# Designing a Nanobody Surface for a Greasy, Acid-Studded Site

How does a binder settle onto a surface that is oily in one place and charged in the next? The target is a putative quinol monooxygenase from Sphingomonadaceae, possibly only one domain of it. The site mixes helices and strands: exposed leucines, a methionine and aromatic rings sit among several acids and an arginine. Greasy side chains can cover the oily patches, but each acid left without a partner may carry a cost.

Everything here is in silico: structures and binding verdicts alike come from a model and its score for the interface, not from an experiment.

Target: MPDLQHGSIATLIEFTVDVARLDEFLAYMAEVAPGTRSFAGNLGFWTYADPENPAHVVHHVAWDSLASQLRYMEWRESTGVFDMIRSFIIEGPQLTYWQLTDIY

The binder is a nanobody, which reaches its target mainly through three loops, CDR1, CDR2 and CDR3. Residues are numbered sequentially along each chain.

Starting binder: DVQLVESGGGVVQPGGSLRLSCVASGYSFRGLIMGWYRQAPGKEREKVAHIFLGGLTDYADSAKGRFTISRDESKNTVYLQMNSLRPEDTAAYYCRAFDLNRFLFYWGQGTLVTVSS

The predicted pose of the binder on its target:
């Protein structure tokens, strides 16, 4: 695991994809997620699904700083990846960010 | 949609100060992450500063200690106070808004800053 530290950023993105396109969405994410993990400042990327609705998901992305997260998001905007991801979404996205304070 | 209008640019001597303003309209200002970017002639647009929803700020190395980003939510306005200006700060300065809940990003049309003796 990359070193998480005080001040690291956790970004949580909650959304529901069109269930008819869920397999297409997952295939697209498998294609683009490695770019997220290799981007400078990324500390991790975990995806979660609602156990009662696999089209309802949360993406958890960790960054060493808010600046790294914003550089990443600018890159993805410029490449059209966010437009493609948005095309799958029928509810949300709802994004929150949190600053890591303690690790036990 | 969000509309962003910058003001406060101008000509100033080295060592001088300017305060840029950016007024946001057409959407709730409180839901936006705001930033300032700049583009010098022949160069790529680069980050100057960001201010996040919690009031946290982030600065480019070239701006640290000289520039201060702030926001006034009652006026839907973000500011960039620029002190100790240098000729290399000469650029068009752009306001940017991020609505990350909708994956929407907005640019202003820019305000020109010229630092010369």
């Amino acid at each position: 695991m990359p070193d998480l530290q005080h001040g690291s950023i956790a970004t949580l993105i909650e959304f529901t994809v069109d269930v008819a396109r869920l397999d297409e969405f997952l295939a697209y994410m498998a294609e683009v997620a490695p770019g997220t993990r290799s981007f400078a400042g990324n500390l991790g990327f975990w995806t979660y699904a609602d156990p009662e609705n696999p089209a309802h998901v949360v993406h958890h992305v960790a960054w060493d700083s808010l600046a790294s997260q914003l550089r990443y998001m600018e890159w993805r905007e410029s490449t059209g990846v966010f437009d493609m991801i948005r095309s799958f979404i029928i509810e949300g996205p709802q994004l929150t960010y949190w600053q890591l304070t303690d690790i036990y | 949609d969000v509309q962003l209008v910058e003001s406060g640019g101008g000509v100033v001597q080295p060592g001088g100060s300017l305060r840029l303003s950016c007024v946001a309209s057409g959407y709730s200002f409180r839901g936006l992450i705001m930033g300032w970017y700049r583009q010098a002639p022949g160069k790529e647009r680069e980050k100057v500063a960001h201010i996040f929803l919690g009031g946290l700020t982030d600065y480019a190395d070239s701006a640290k200690g000289r520039f201060t980003i702030s926001r006034d939510e009652s006026k839907n306005t973000v500011y960039l106070q620029m002190n100790s200006l240098r000729p290399e700060d000469t650029a068009a300065y752009y306001c940017r808004a991020f609505d990350l809940n909708r994956f929407l990003f907005y640019w202003g049309q820019g305000t020109l800053v010229t630092v010369s003796s």

On the target, L66, L70, M73, F82, L95 and Y97 supply the grease, E74, E77 and D83 the negative charge, and R86 a positive one. The model finds no placement of the starting binder that it trusts, so this first incumbent has no contacts to reason from.

## F98L, L100K, N101Y, F105Y

Problem: If F98L, L100K, N101Y and F105Y, all in CDR3, went into the binder, would the complex with the target be more or less stable?

Solution: Less stable, the model predicts, and the incumbent stays. Neither version has a trusted pose, so no contacts explain the drop. L100K swaps grease for charge and F98L gives up a ring, but the four mutations can't be told apart.

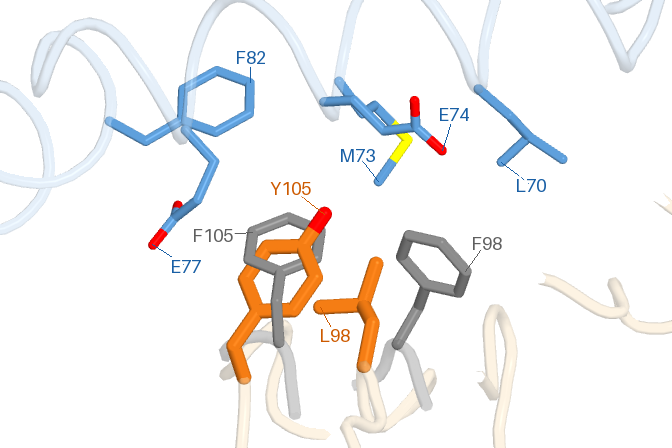
F105Y and F98L near the target's L70, M73, E77 and F82, with the old side chains gray, the new ones orange and the target's residues blue. In every panel, a dashed line is a polar contact in that particular model; the description keeps to bonds found in a majority of the models.

## F52W, D58W, R96K, F103E

Problem: With F52W and D58W in CDR2 and R96K and F103E in CDR3, is binding to the target tightened or loosened?

Solution: Loosened, by the model's estimate, so the incumbent holds. Again there is no reliable pose. F103E brings a negative charge to an acid-rich site, which may hurt, but two bulky tryptophans arrive with it and the blame can't be divided.

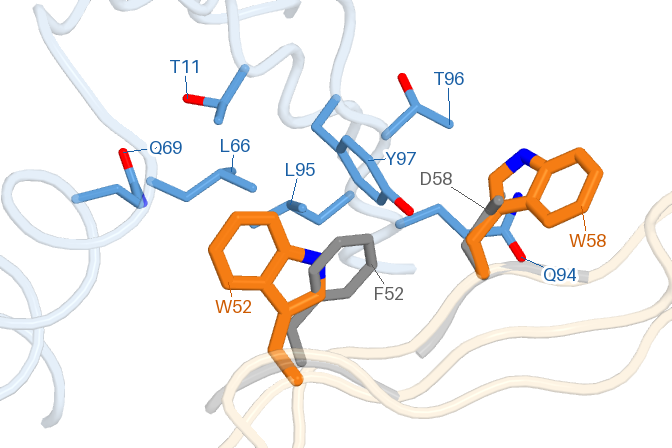
F52W and D58W near the target's L66, Q69, L95 and Y97, with the old binder laid onto the new pose.

## R30K, G31D, N101D, F103L

Problem: I'm worried that R30K and G31D in CDR1, with N101D and F103L in CDR3, might wreck binding. Should I be?

Solution: No, predicted binding is left about where it was, and the incumbent is kept. R30K preserves a charge, F103L preserves grease, and the other two add negative charge. Without a dependable pose, nothing shows whether these effects cancel or simply don't matter.

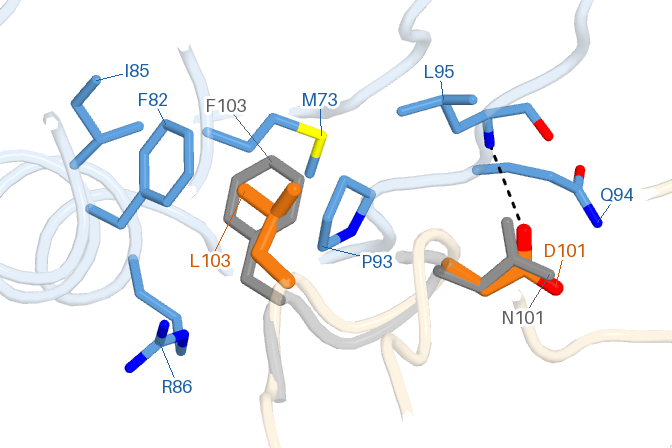
F103L and N101D near the target's M73, F82, R86 and L95.

## L104K

Problem: What happens to binding of the target when the binder carries L104K, in CDR3?

Solution: Binding probably stays level, and the incumbent remains. An oily side chain becomes a positively charged one. That could suit a site with several acids, but the model gives no firm contact for either residue.

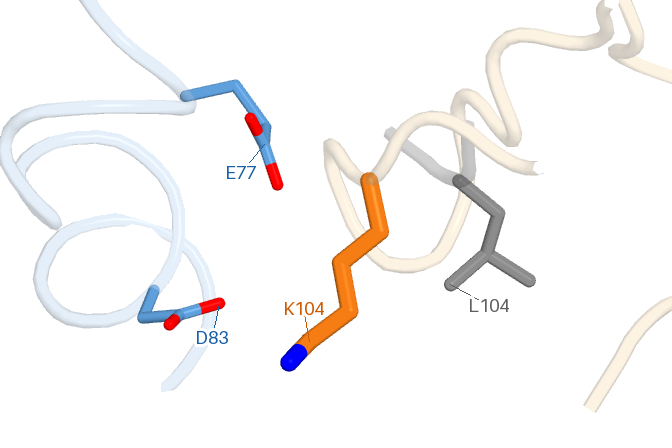
L104K near the target's E77 and D83.

## F52Y

Problem: Could F52Y, in CDR2, cost the binder some of its grip on the target?

Solution: No, the predicted grip stays as before, and so does the incumbent. This mutant does get a usable pose, in which Y52 rests against the target's L66 and L70. Tyrosine keeps phenylalanine's ring and adds a hydroxyl, so it can plausibly still cover grease.

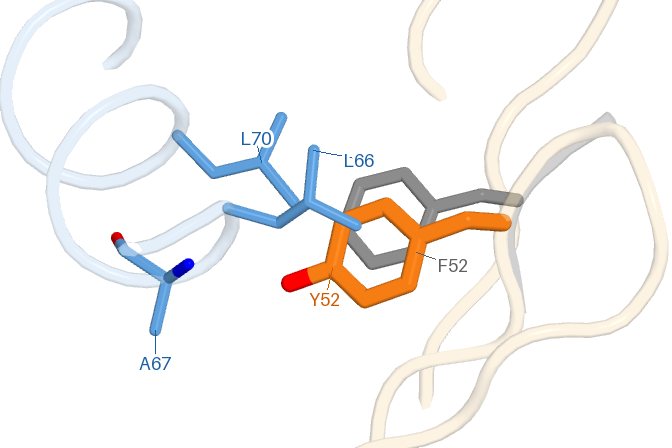
F52Y near the target's L66, A67 and L70.

## F29I, F52Y, F103L, L104K

Problem: What's the effect on binding to the target, of F29I in CDR1, F52Y in CDR2, and F103L and L104K in CDR3?

Solution: Positive, by prediction. All four mutations carry forward in a new incumbent. Y52 again covers L66 and L70, while L103 lies against F82 and R86 and its backbone hydrogen-bonds to R86. I29 and K104 hold no lasting contact. F52Y and L104K each looked neutral alone, so the gain may lie in F29I, F103L or the combination.

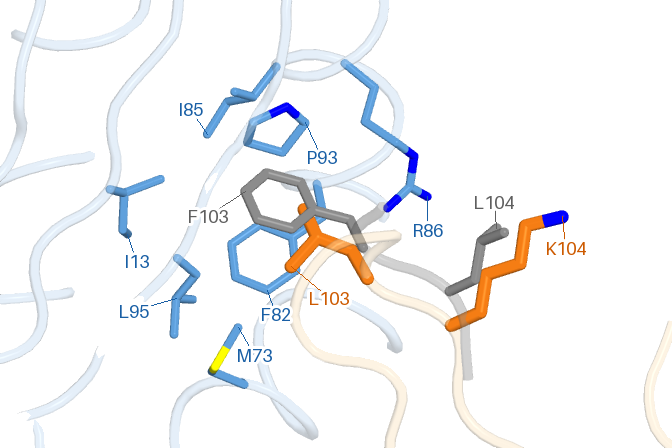
F103L and L104K near the target's M73, F82, R86 and L95.

## L103Y

Problem: If L103Y went into CDR3, would the complex with the target be more or less stable?

Solution: About equally stable, the model expects, so L103 stays. The tyrosine keeps the leucine's contacts with F82 and R86, including the backbone hydrogen bond, and also reaches M73 and P93. Elsewhere, the binder's Y37 gains a hydrogen bond to E74. The extra contacts bring no predicted benefit, and the pose doesn't say why.

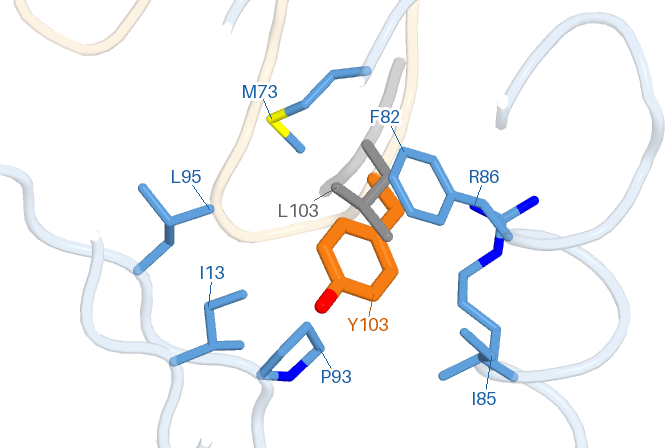
L103Y near the target's M73, F82, R86 and P93.

## Y52F, D58N, L100K, L103A

Problem: With Y52F and D58N in CDR2 and L100K and L103A in CDR3, is binding to the target tightened or loosened?

Solution: Loosened, and by a wide margin in the prediction; the incumbent stands. In it, L100 nestles against M73, L95 and Y97, L103 covers F82 and R86, Y52 covers L66 and L70, and D58 only grazes A67. The mutant has no trusted pose. Putting a charged lysine where L100 met grease is a likely problem, though not an isolated one.

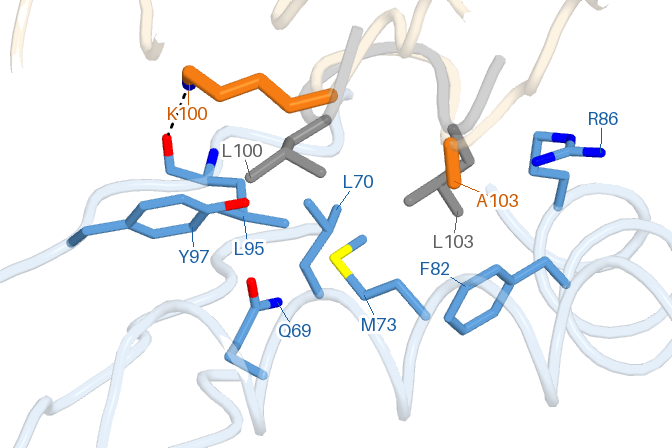
L103A and L100K near the target's M73, F82, L95 and Y97.

## F105Y

Problem: I'm worried F105Y, in CDR3, might wreck binding. Should I be?

Solution: Yes, binding is predicted to worsen greatly, and F105 is kept. The phenylalanine sits against M73 and E77; with tyrosine, the model loses its confident pose. The only difference is a hydroxyl, so this spot probably has little room for added size or polarity.

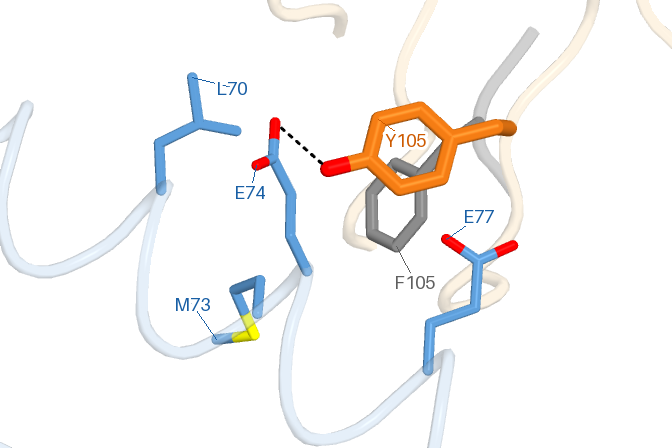
F105Y near the target's L70, M73, E74 and E77.

## L103S

Problem: What happens to binding of the target when the binder carries L103S, in CDR3?

Solution: Binding probably stays level, and the incumbent keeps L103. Serine still touches F82, and a hydrogen bond from its side chain to R86 replaces the leucine's backbone one. Polar contact may be making up for lost grease.

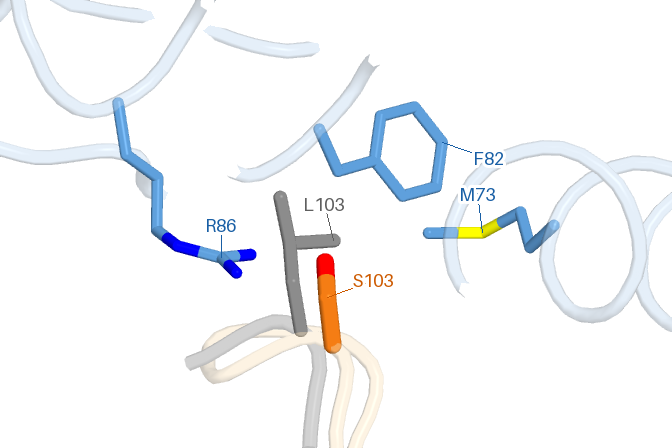
L103S near the target's M73, F82 and R86.

## I33V, D58L, R96L, L103N

Problem: Could I33V in CDR1, D58L in CDR2, and R96L and L103N in CDR3 cost the binder some of its grip on the target?

Solution: Yes, the predicted grip loosens badly, and the incumbent stays. There, I33 fits against L70 and Y97, R96 forms a salt bridge with E74, and L103 covers F82 and R86. No reliable pose survives the change. Losing the charge pair is one possible cause among four mutations.

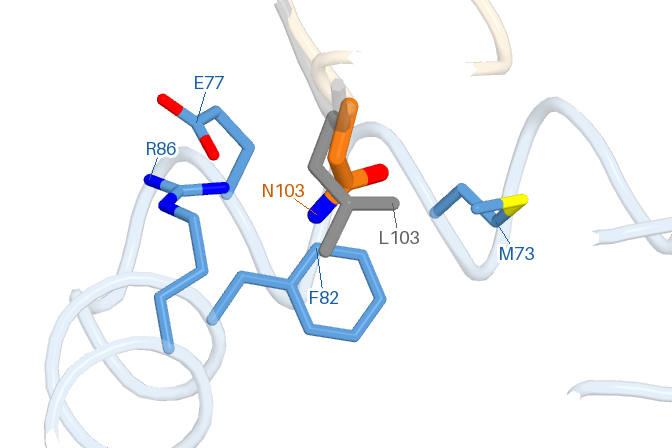
L103N near the target's M73, F82 and R86, with the mutant laid onto the earlier design's pose.

## N101G

Problem: What's the effect of N101G, in CDR3, on binding to the target?

Solution: Neutral, as far as the model can tell, and N101 remains. The asparagine's side chain hydrogen-bonds to the backbone of L95; glycine has no such side chain and merely brushes P93. In this pose, that one bond seems to contribute little.

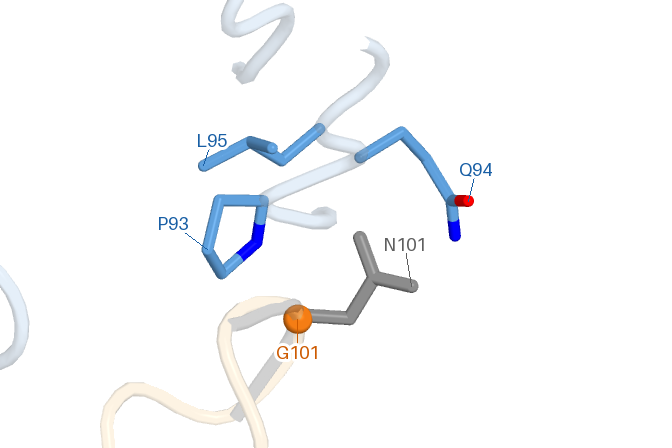
N101G near the target's P93, Q94 and L95.

## R96L

Problem: If R96L went into CDR3, would the complex with the target be more or less stable?

Solution: About equally stable, by prediction, so the incumbent keeps R96. Leucine gives up the salt bridge with E74 and finds no steady contact. Meanwhile K104 pairs with E77, F98 meets M73 and L103 meets L95, though L100 leaves M73. The new charge pair may offset the lost one.

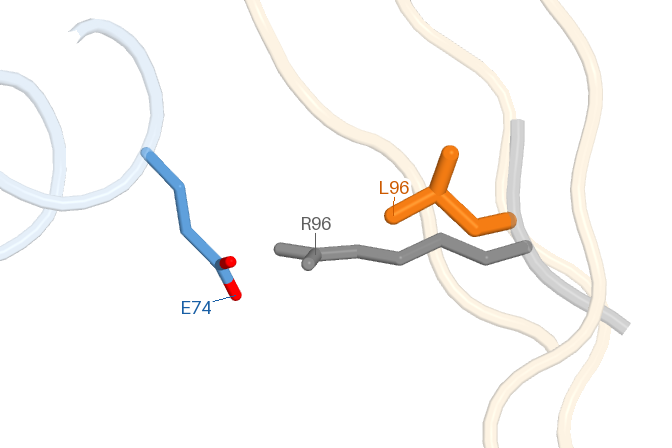
R96L near the target's E74.

## F105V

Problem: With F105V, in CDR3, is binding to the target tightened or loosened?

Solution: Loosened severely, the model suggests, and F105 stays. Valine is greasy but smaller and has no ring, and the trusted pose against M73 and E77 disappears. Since tyrosine failed here too, the position seems to want phenylalanine's full ring without a polar group.

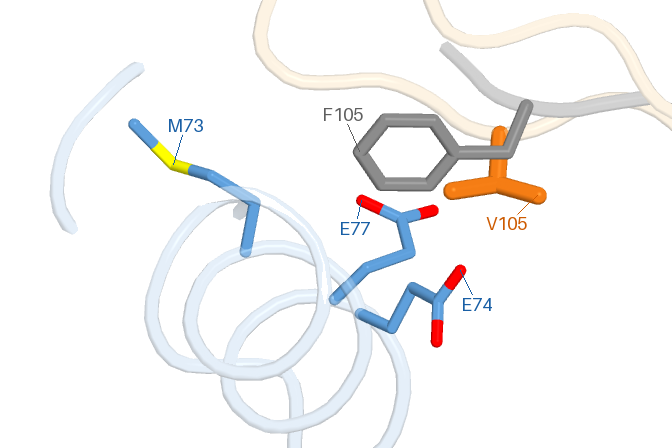
F105V near the target's M73, E74 and E77.

## I33V, R96K, F98I, L100I

Problem: I'm worried that I33V in CDR1, with R96K, F98I and L100I in CDR3, might wreck binding. Should I be?

Solution: Yes, binding is predicted to worsen, and the incumbent is retained. Each swap looks mild, keeping grease for grease or charge for charge. But I33 and F98 both touch L70, L100 touches M73, L95 and Y97, and R96 pairs with E74. Small losses of fit may add up; no single culprit emerges.

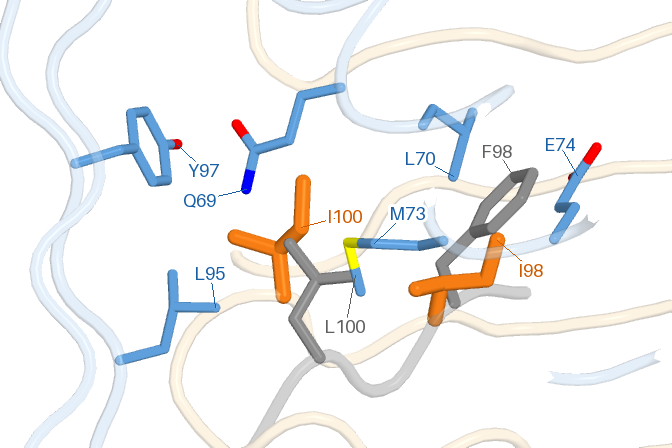
L100I and F98I near the target's L70, M73, L95 and Y97.

## G31N

Problem: What happens to binding of the target when the binder carries G31N, in CDR1?

Solution: Binding probably improves, and by a lot, so G31N joins the incumbent. Neither G31 nor N31 holds a steady contact with the target, so any benefit is presumably indirect. The whole pose shifts: I33, Y52 and F98 leave L70, while I33 meets M73, L56 meets L66, and Y52's side chain hydrogen-bonds to the backbone of L66. These trades don't fully explain so large a gain.

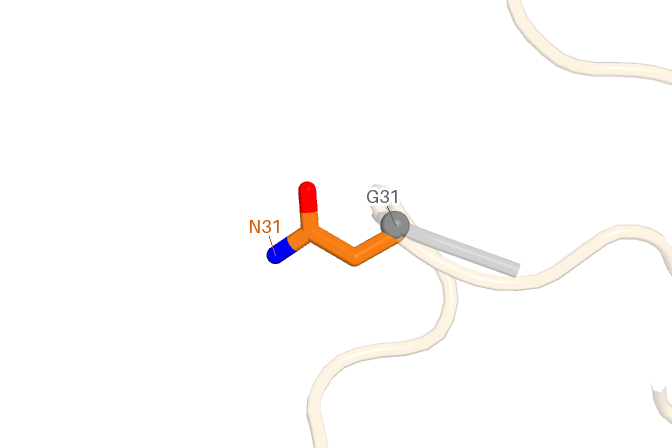
G31N, with the old binder laid onto the new pose and no target residue close enough to be drawn.

## Y52F, F98D, R102E, F105Y

Problem: Could Y52F in CDR2, with F98D, R102E and F105Y in CDR3, cost the binder some of its grip on the target?

Solution: Yes, the predicted grip loosens drastically, and the incumbent stands. It has Y52 on L66 and Y97, F98 on M73 and F82, and F105 among L70, M73, E74 and E77, while R102 just grazes R86. The mutant has no dependable pose. F105Y was enough to do similar harm alone in the earlier incumbent; F98D, a charge placed against grease, may add to it.

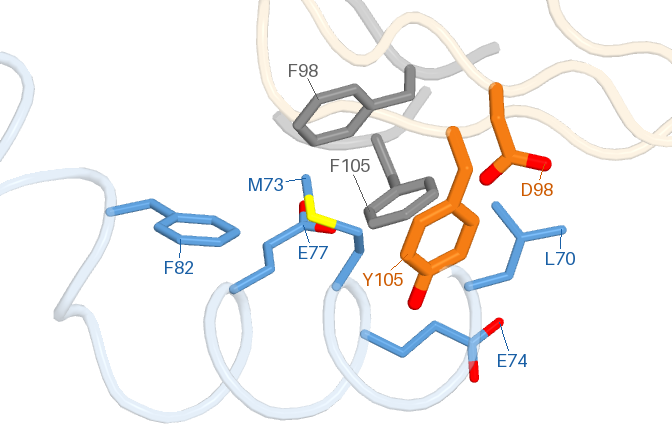
F105Y and F98D near the target's L70, M73, E77 and F82.

## L100T

Problem: What's the effect of L100T, in CDR3, on binding to the target?

Solution: Positive, and strongly so in the prediction; L100T is carried forward. Both leucine and threonine rest on L95. The visible difference is next door, where N101's side chain gains a hydrogen bond to the backbone of G92. Threonine's smaller, more polar side chain may suit this edge better, but the contacts alone don't account for the size of the gain.

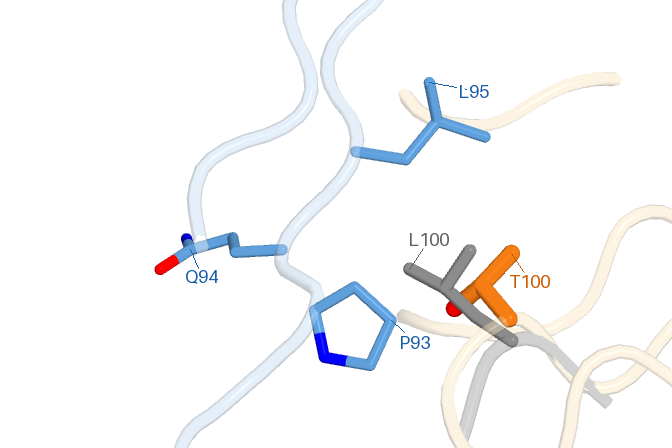
L100T near the target's P93, Q94 and L95.

## The best design

The L100T mutant is the best overall, predicted to bind far better than the starting binder and with a confident modelled interface. It carries F29I, G31N, F52Y, L100T, F103L and L104K.

Final binder: DVQLVESGGGVVQPGGSLRLSCVASGYSIRNLIMGWYRQAPGKEREKVAHIYLGGLTDYADSAKGRFTISRDESKNTVYLQMNSLRPEDTAAYYCRAFDTNRLKFYWGQGTLVTVSS

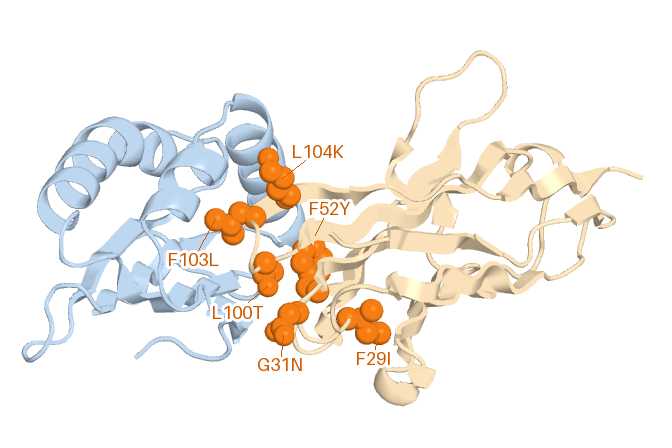
The whole final complex, with the target pale blue, the binder pale orange, and the side chains that differ from the start shown as orange spheres.

## What this target wants from a binder

The predictions favor a greasy core with charges placed around it. The clearest lesson is position 105: keep phenylalanine, which sits among L70, M73, E74 and E77. Tyrosine and valine each did great predicted harm there alone.

Around it, F98 covers M73 and F82, I33 meets M73 and Y97, and Y52 meets L66 and Y97. Their replacements were harmful only in groups, so keeping these residues is sensible rather than proven. H50, L53 and L56 add contacts with L70, L95, Y97 and L66, but were never varied.

Positive charge suits the acids: R96 pairs with E74 and K104 with D83. Neither is shown to be essential, since R96L and L104K were each neutral alone in earlier designs. Y37 also hydrogen-bonds to E74.

Position 103 is forgiving: leucine, tyrosine and serine score alike beside F82 and R86. At 100, threonine is favored over leucine, while lysine appeared only in losing groups. N101 now bonds with R86 and G92; glycine was tolerated there before those bonds formed, so that result may no longer hold. N31 helps without touching the target, a reminder that a useful mutation need not sit at the contact itself.

What to avoid, then, is any change to F105 and, more tentatively, negative charge at 98 or 103, where it appeared only in losing groups.